Interviewer: The target is a bacterial co-chaperone DjlA N-terminal domain-containing protein: MLDVLDREDRLQLMRFVCSFAWADLEVSDNERDFIVKMVDRLELDDSERAQVAEWLEVPPRADEVDPTDIPREHRELFLDAARAMILSDGDIDEVEAENLILFDQLLR

The starting nanobody, numbered sequentially rather than by antibody convention, is: QLQLVESGGGLVQAGGSLRLSCTASGSTYAMGWFRQGPGKEREFVAYIAVSTGYTYYADSVKGRFTISRDNAKNTLYLQMNSLKSEDTAVYYCAALTELGGVKIVWGKGTRVTVSS

In silico complex, binder last:
């Protein structure tokens, strides 16, 4: 499934996931571990890995993240990534829940 | 409301194997396993995304445990190989659902004891 993404789509996925992780203004240790493992699975190159590392310290800017730019064929995959990250943490906060509902509605 | 029923726990010797199952009563978006050892906080073990099949494992179990799902049966599996005493815990099935709001639903757990 992740193999269907080209290089630019893979970076867009990581930007989306990192932005979602910052919803409560913190990135938990479980979310960091999820993101690091996803970077490895997507086989990002050194410059792409550096970009994701920056997003783990400073969230992607709001004007750089537009979920409507996600190609329609990949929208469920992106939602699945956010859902997976939330579940891996074992807790969902109210902001994450509201954002998941909003993104699901927006991307349908 | 969504219900999760785990099974397959038991007593096993170190180095042995065990397979856990979890059946969901309705639709889920992601499912996973957590565990809680004696005197410890609950920790993540593994998850699988329902739509994409993407899997993720805690470092402590990677290479030894395999998560899988039978979509037709709404059943989640955890194959546990090369078991260690540190794997002794109550194992909980968890699922992300959006029925009645976004929430994580937990099973009642199944106990795994690894003897030396």
């Amino acid at each position: 499934m992740l193999d269907v993404l080209d290089r630019e789509d893979r970076l867009q996925l990581m930007r989306f996931v990192c932005s979602f992780a910052w919803a409560d203004l913190e990135v938990s240790d479980n979310e960091r571990d999820f993101i690091v493992k996803m970077v490895d699975r997507l086989e990002l190159d050194d410059s792409e890995r550096a970009q994701v590392a920056e997003w783990l310290e400073v969230p992607p800017r709001a004007d750089e993240v537009d979920p409507t730019d996600i190609p329609r064929e990949h929208r469920e995959l992106f939602l699945d990534a956010a859902r997976a990250m939330i579940l891996s943490d074992g807790d969902i906060d109210e902001v994450e829940a509201e954002n998941l509902i909003l993104f699901d509605q927006l991307l349908r | 409301q969504l219900q999760l029923v785990e099974s397959g726990g038991g007593l096993v010797q170190a180095g042995g194997s065990l397979r856990l199952s979890c059946t969901a009563s309705g639709s889920t978006y992601a499912m996973g396993w957590f565990r809680q050892g004696p005197g410890k906080e609950r920790e993540f073990v593994a998850y699988i995304a329902v739509s994409t099949g993407y899997t993720y494992y805690a470092d402590s179990v990677k290479g030894r445990f395999t998560i899988s799902r039978d979509n037709a049966k709404n059943t989640l599996y955890l194959q546990m190989n090369s078991l260690k005493s540190e794997d002794t815990a109550v194992y909980y099935c968890a699922a992300l659902t959006e029925l009645g709001g976004v929430k994580i639903v937990w099973g009642k757990g199944t106990r795994v004891t690894v003897s030396s």

Designer: Every structure and binding effect here is computed, not measured.

Interviewer: The binder's I104 rests against the target's L87, G90 and D91. What does I104→Y mean for binding?

Designer: Reduced predicted binding, with no reliable placement on the target. Tyrosine may be too bulky beside that loop. The starting sequence remains the working design.

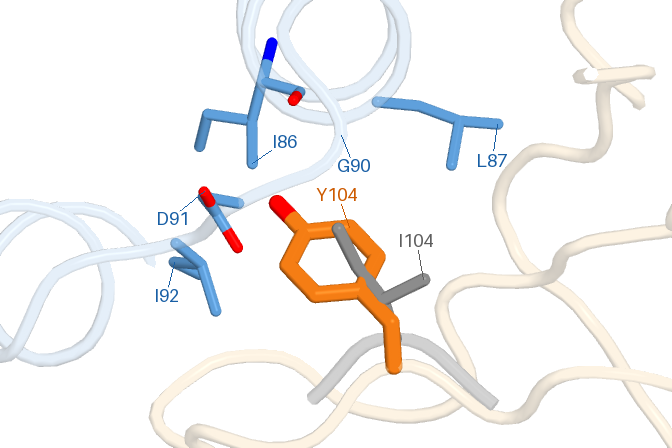
I104→Y overlaid on the earlier pose, with the old side chain gray, the new orange, and target residues including L87, G90 and D91 blue. Dashes in these pictures mark polar contacts in a single prediction; the text counts only contacts that most of the models share.

Interviewer: Binder L96 touches target R83. How does predicted affinity change with L96→Q?

Designer: It falls, and the binding position becomes uncertain. Leucine probably suits the arginine's hydrocarbon stem better than polar glutamine does.

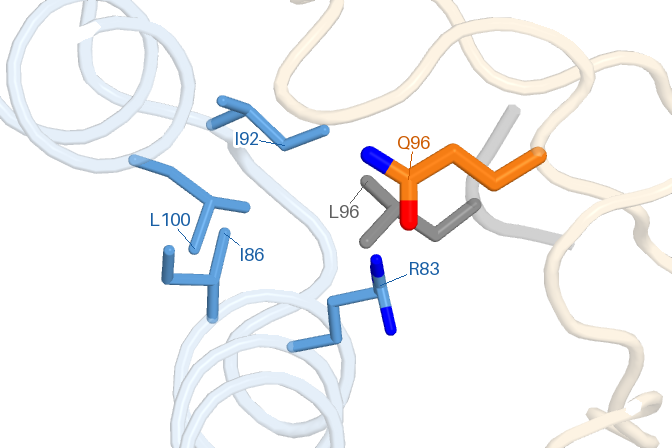
L96→Q beside target R83, I86 and L100.

Interviewer: Binder Y56 meets target F34 and K37, while V102 meets target I92, A97, L100 and I101. Does Y56→H + V102→W impair binding?

Designer: Yes, predicted binding is impaired, and no convincing complex emerges. Tryptophan may overfill that hydrophobic patch, but either swap could be responsible.

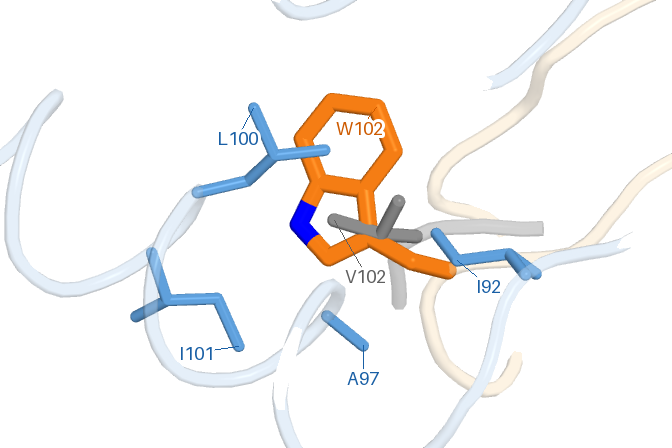
V102→W among target I92, A97, L100 and I101.

Interviewer: Binder T52 touches target M1 and hydrogen-bonds to target D80. Is T52→K a gain-of-binding candidate?

Designer: No, it is predicted to lose binding, with no dependable placement. Lysine's complementary charge probably cannot replace a short, well-positioned hydroxyl.

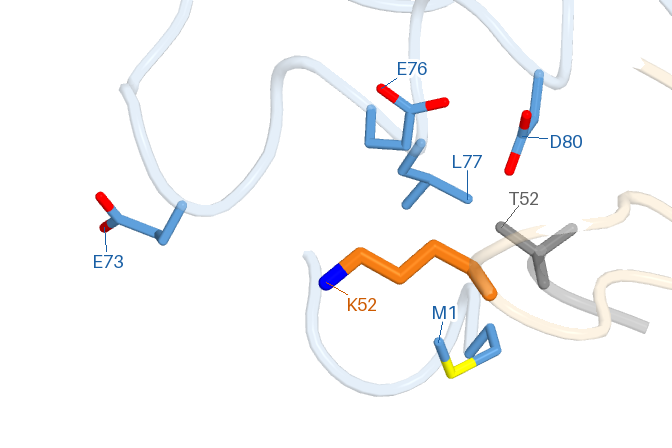
T52→K near target M1, E76 and D80.

Interviewer: Binder Y47 lies against target A84 and L87, and S51 grazes target E76 and D80. Does Y47→H + S51→G enhance binding?

Designer: No, predicted binding is essentially unaltered. Both replacements keep the same neighbours, suggesting a smaller ring can cover that patch. Neither swap is kept.

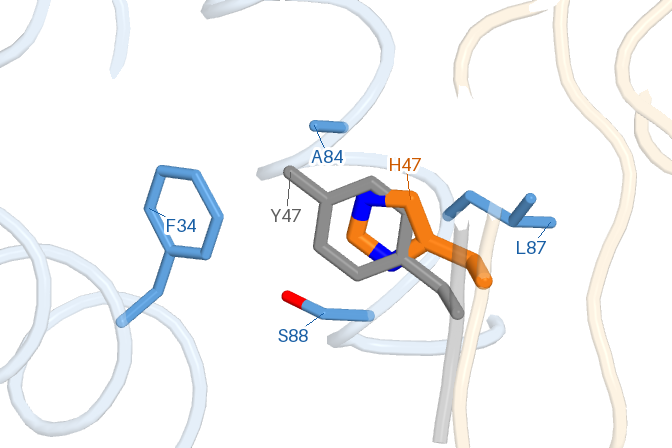
Y47→H beside target A84 and L87.

Interviewer: Y56→K replaces the binder's ring against target F34 and K37. Better, worse or equivalent?

Designer: A worse predicted binder, without a clear docking position. Lysine likely sacrifices aromatic packing while bringing positive charge toward K37.

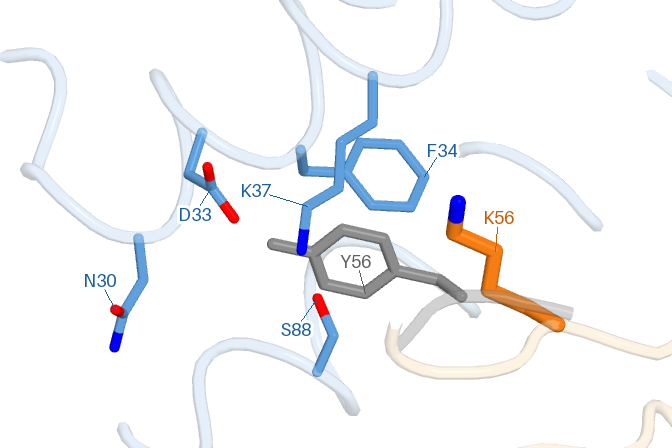
Y56→K near target D33, F34 and K37.

Interviewer: Binder A30 just reaches target L87. What is the consequence of A30→S?

Designer: Modelled binding is reduced, and the complex is uncertain. So faint a contact explains little, though space there may be tight.

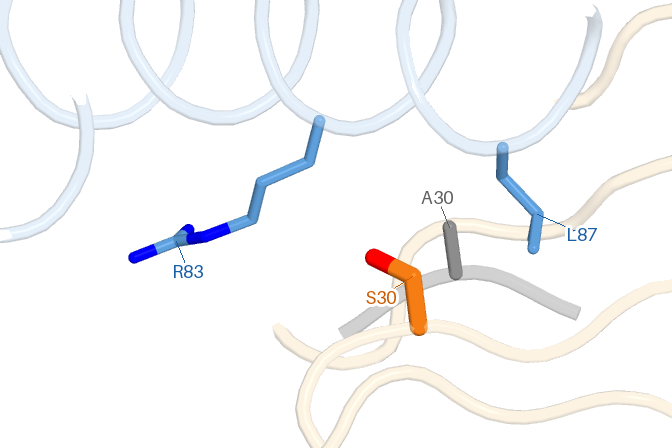
A30→S near target R83 and L87.

Interviewer: Binder A49 sits against target D80. Describe predicted affinity after A49→K.

Designer: It falls, and the nanobody has no reliable placement. Despite the opposite charges, lysine probably lacks room where alanine fits.

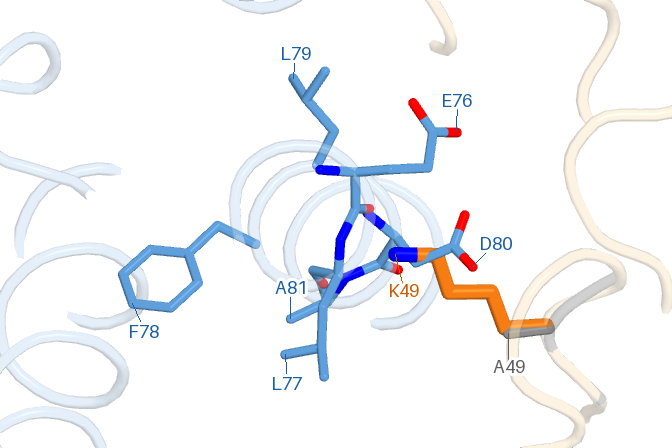
A49→K overlaid on the earlier pose, near target E76, L77 and D80.

Interviewer: Binder S51 only brushes target E76 and D80. Is binding impaired by S51→Y?

Designer: No, it's predicted to be preserved. Tyrosine settles against E76, apparently adding little, so serine stays.

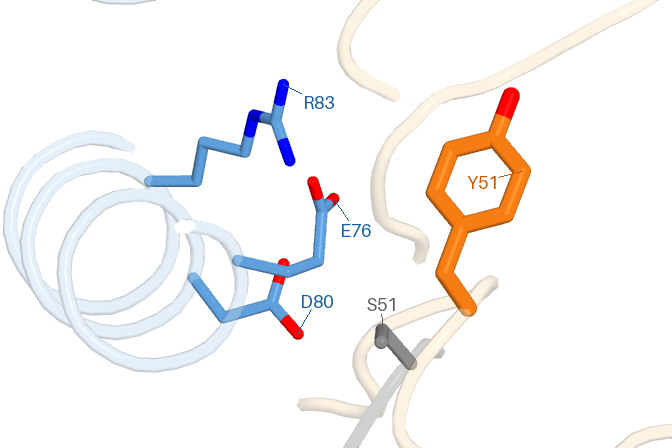
S51→Y beside target E76, D80 and R83.

Interviewer: Binder E98 lies near the target's similarly negative D104. Should E98→W count as a gain?

Designer: No, it loses predicted binding, and no trustworthy arrangement appears. Removing repulsion doesn't explain that; tryptophan may be too large, or the acid may help near target R83.

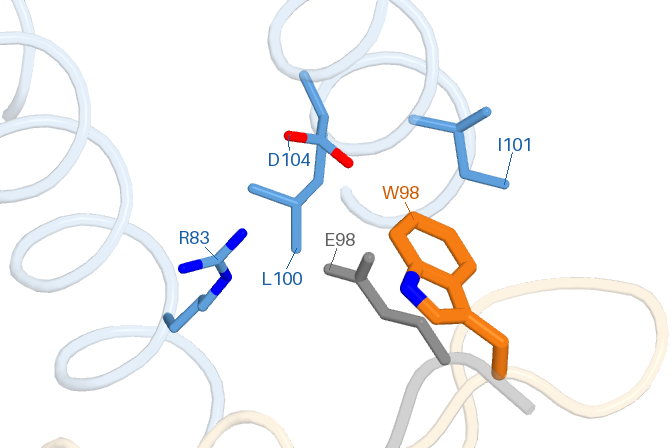
E98→W near target R83, L100 and D104.

Interviewer: Binder Y29 leans on target R83. Is binding enhanced by Y29→K?

Designer: Yes, predicted binding is greatly enhanced, and this becomes the working design. Lysine still touches R83 but faces positive charge from both it and target R108, so the contacts don't explain the gain.

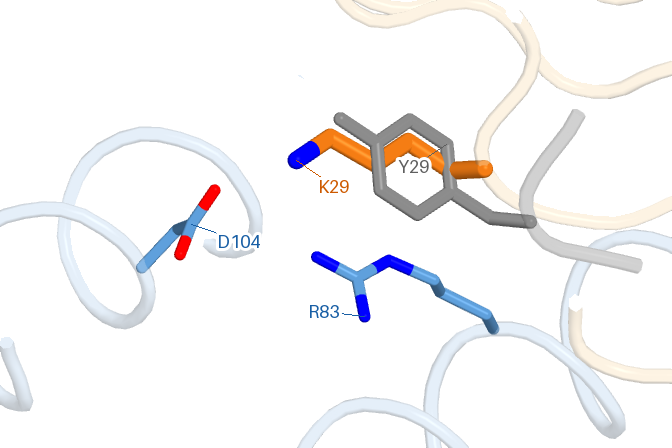
Y29→K with target R83 and D104.

Interviewer: Evaluate A30→Y, at the binder alanine that skims target L87.

Designer: A far worse predicted binder, with no credible docking, so alanine stays. Since serine also hurts, crowding seems plausible.

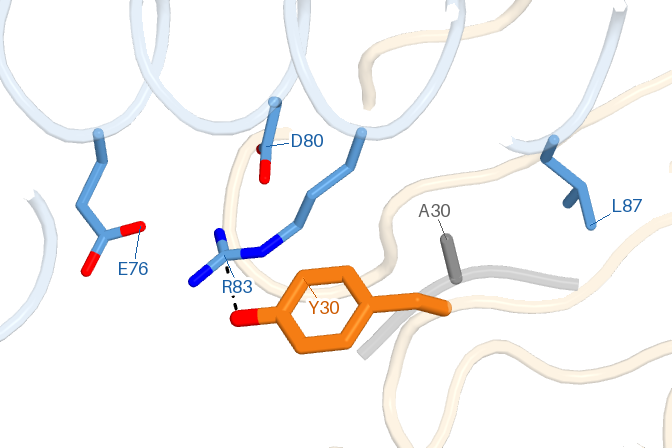
A30→Y near target D80, R83 and L87.

Interviewer: Binder G101 lightly touches target I101. Summarise the effect of G101→T.

Designer: Predicted binding is about unchanged. Threonine only grazes target A97 and I101, probably burying too little surface to matter. It isn't carried forward.

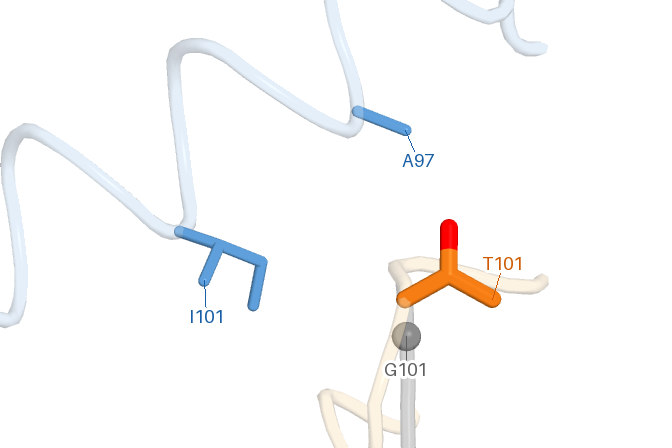
G101→T beside target A97 and I101.

Interviewer: In the working design, Y54 contacts target L2, L77 and A84. What happens to predicted affinity with Y54→R?

Designer: It falls sharply, leaving the complex uncertain. A charged arginine likely suits those hydrophobic neighbours poorly.

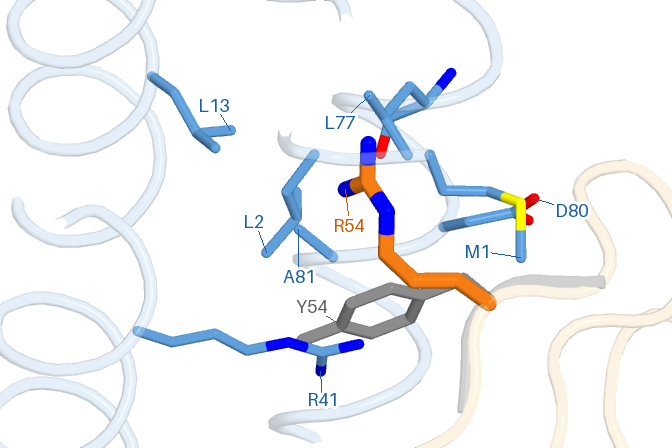
Y54→R overlaid on the earlier pose, near target L2, R41 and L77.

Interviewer: Binder K29 touches target R83, and Y56 meets target F34, K37 and S88. Does K29→G + Y56→F impair binding?

Designer: Yes, predicted binding is severely impaired, with no dependable placement. Losing the helpful lysine is a plausible cause, but the missing tyrosine hydroxyl could matter too.

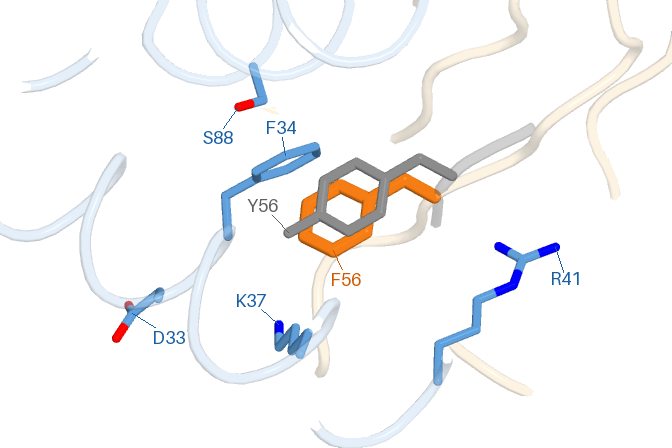
Y56→F beside target F34, K37 and S88.

Interviewer: Binder M31 grazes target L87, while Y54 rests on target L2, L77 and A84. Is M31→E + Y54→F a gain-of-binding candidate?

Designer: Yes, it gains predicted binding, and both swaps join the working design. E31 still only brushes L87, while F54 keeps the tyrosine's neighbours and adds target M38 and D80. Without a hydroxyl, the ring may sit more comfortably in this largely hydrophobic pocket, though neither swap is tested alone.

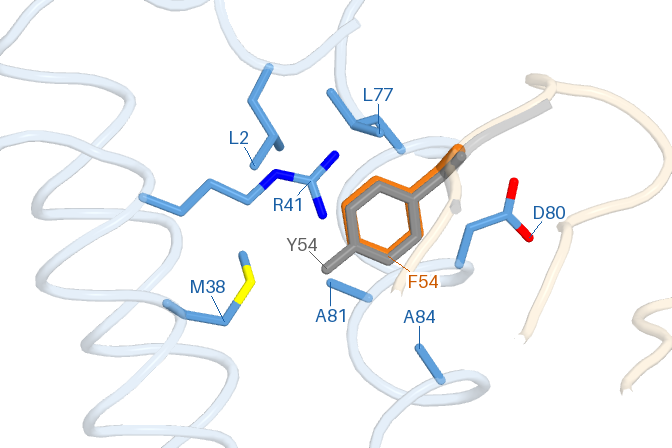
Y54→F among target L2, M38, L77, D80 and A84.

Interviewer: Binder A30 now presses against target R83. Does A30→G enhance binding?

Designer: Yes, predicted binding is enhanced, and the swap is kept. Glycine gives up R83 and just reaches target L87. Elsewhere, binder S51 gains contact with target E76, and binder T52 gains contact with target L77 and a backbone hydrogen bond to target D80. Binder Y47 loses its hydrogen bond to D80's backbone. Removing the methyl group may let the interface settle differently, consistent with both larger replacements faring worse.

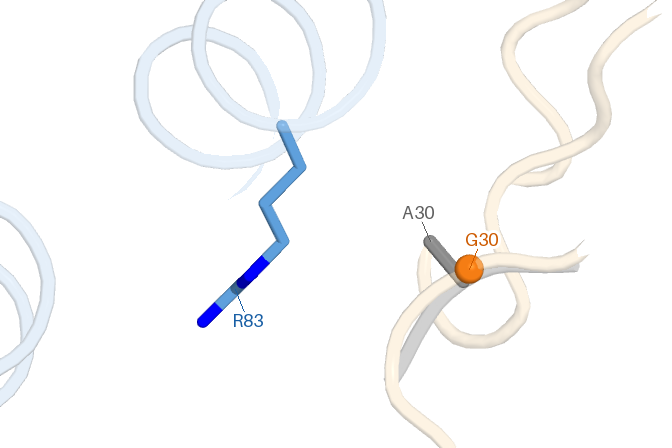
A30→G beside target R83.

Interviewer: Which design is best overall?

Designer: The one carrying Y29→K + A30→G + M31→E + Y54→F, with a confidently modelled interface and far better predicted binding than the start: QLQLVESGGGLVQAGGSLRLSCTASGSTKGEGWFRQGPGKEREFVAYIAVSTGFTYYADSVKGRFTISRDNAKNTLYLQMNSLKSEDTAVYYCAALTELGGVKIVWGKGTRVTVSS

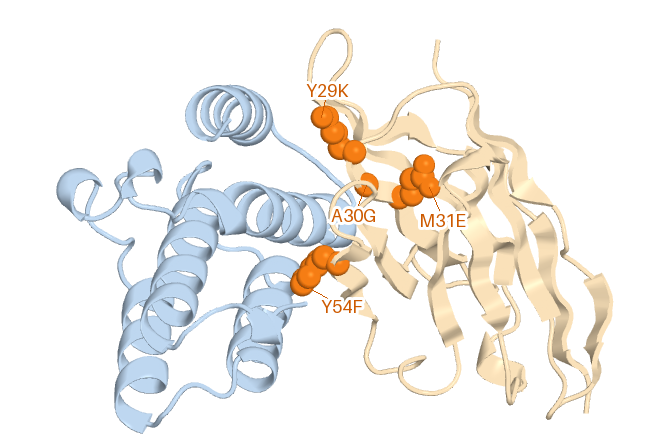
The final complex, with the target pale blue, the binder pale orange and side chains that differ from the start as orange spheres.

Interviewer: What does this target want from a binder?

Designer: The predictions favor closely fitting hydrophobic side chains along its helices and the adjoining loop. Binder F54 occupies the pocket including target L2, M38, L77 and A84, while binder Y56 lays its ring against target F34 and K37. Binder Y47 covers target A84 and L87, where histidine also seems tolerated. Aliphatic side chains are favored at binder L96, against target R83, and at I104, against target L87 and G90. Binder V102 covers the patch around target I92 and L100.

Among polar residues, they favor binder T52, which hydrogen-bonds to target D80, and E98, which forms a salt bridge with target R83 in the final model. Binder D59 pairs with target K37, though no swap tests it. Lysine is strongly favored over tyrosine at binder position 29, for unclear reasons.

They also favor keeping the binder small at 30 and 49, with glycine and alanine respectively, while 51 and 101 tolerate the changes tried. They disfavor large aromatics at binder positions 30, 98 and 104, and long positive side chains at 49, 52, 54 and 56, even where a target acid lies close by.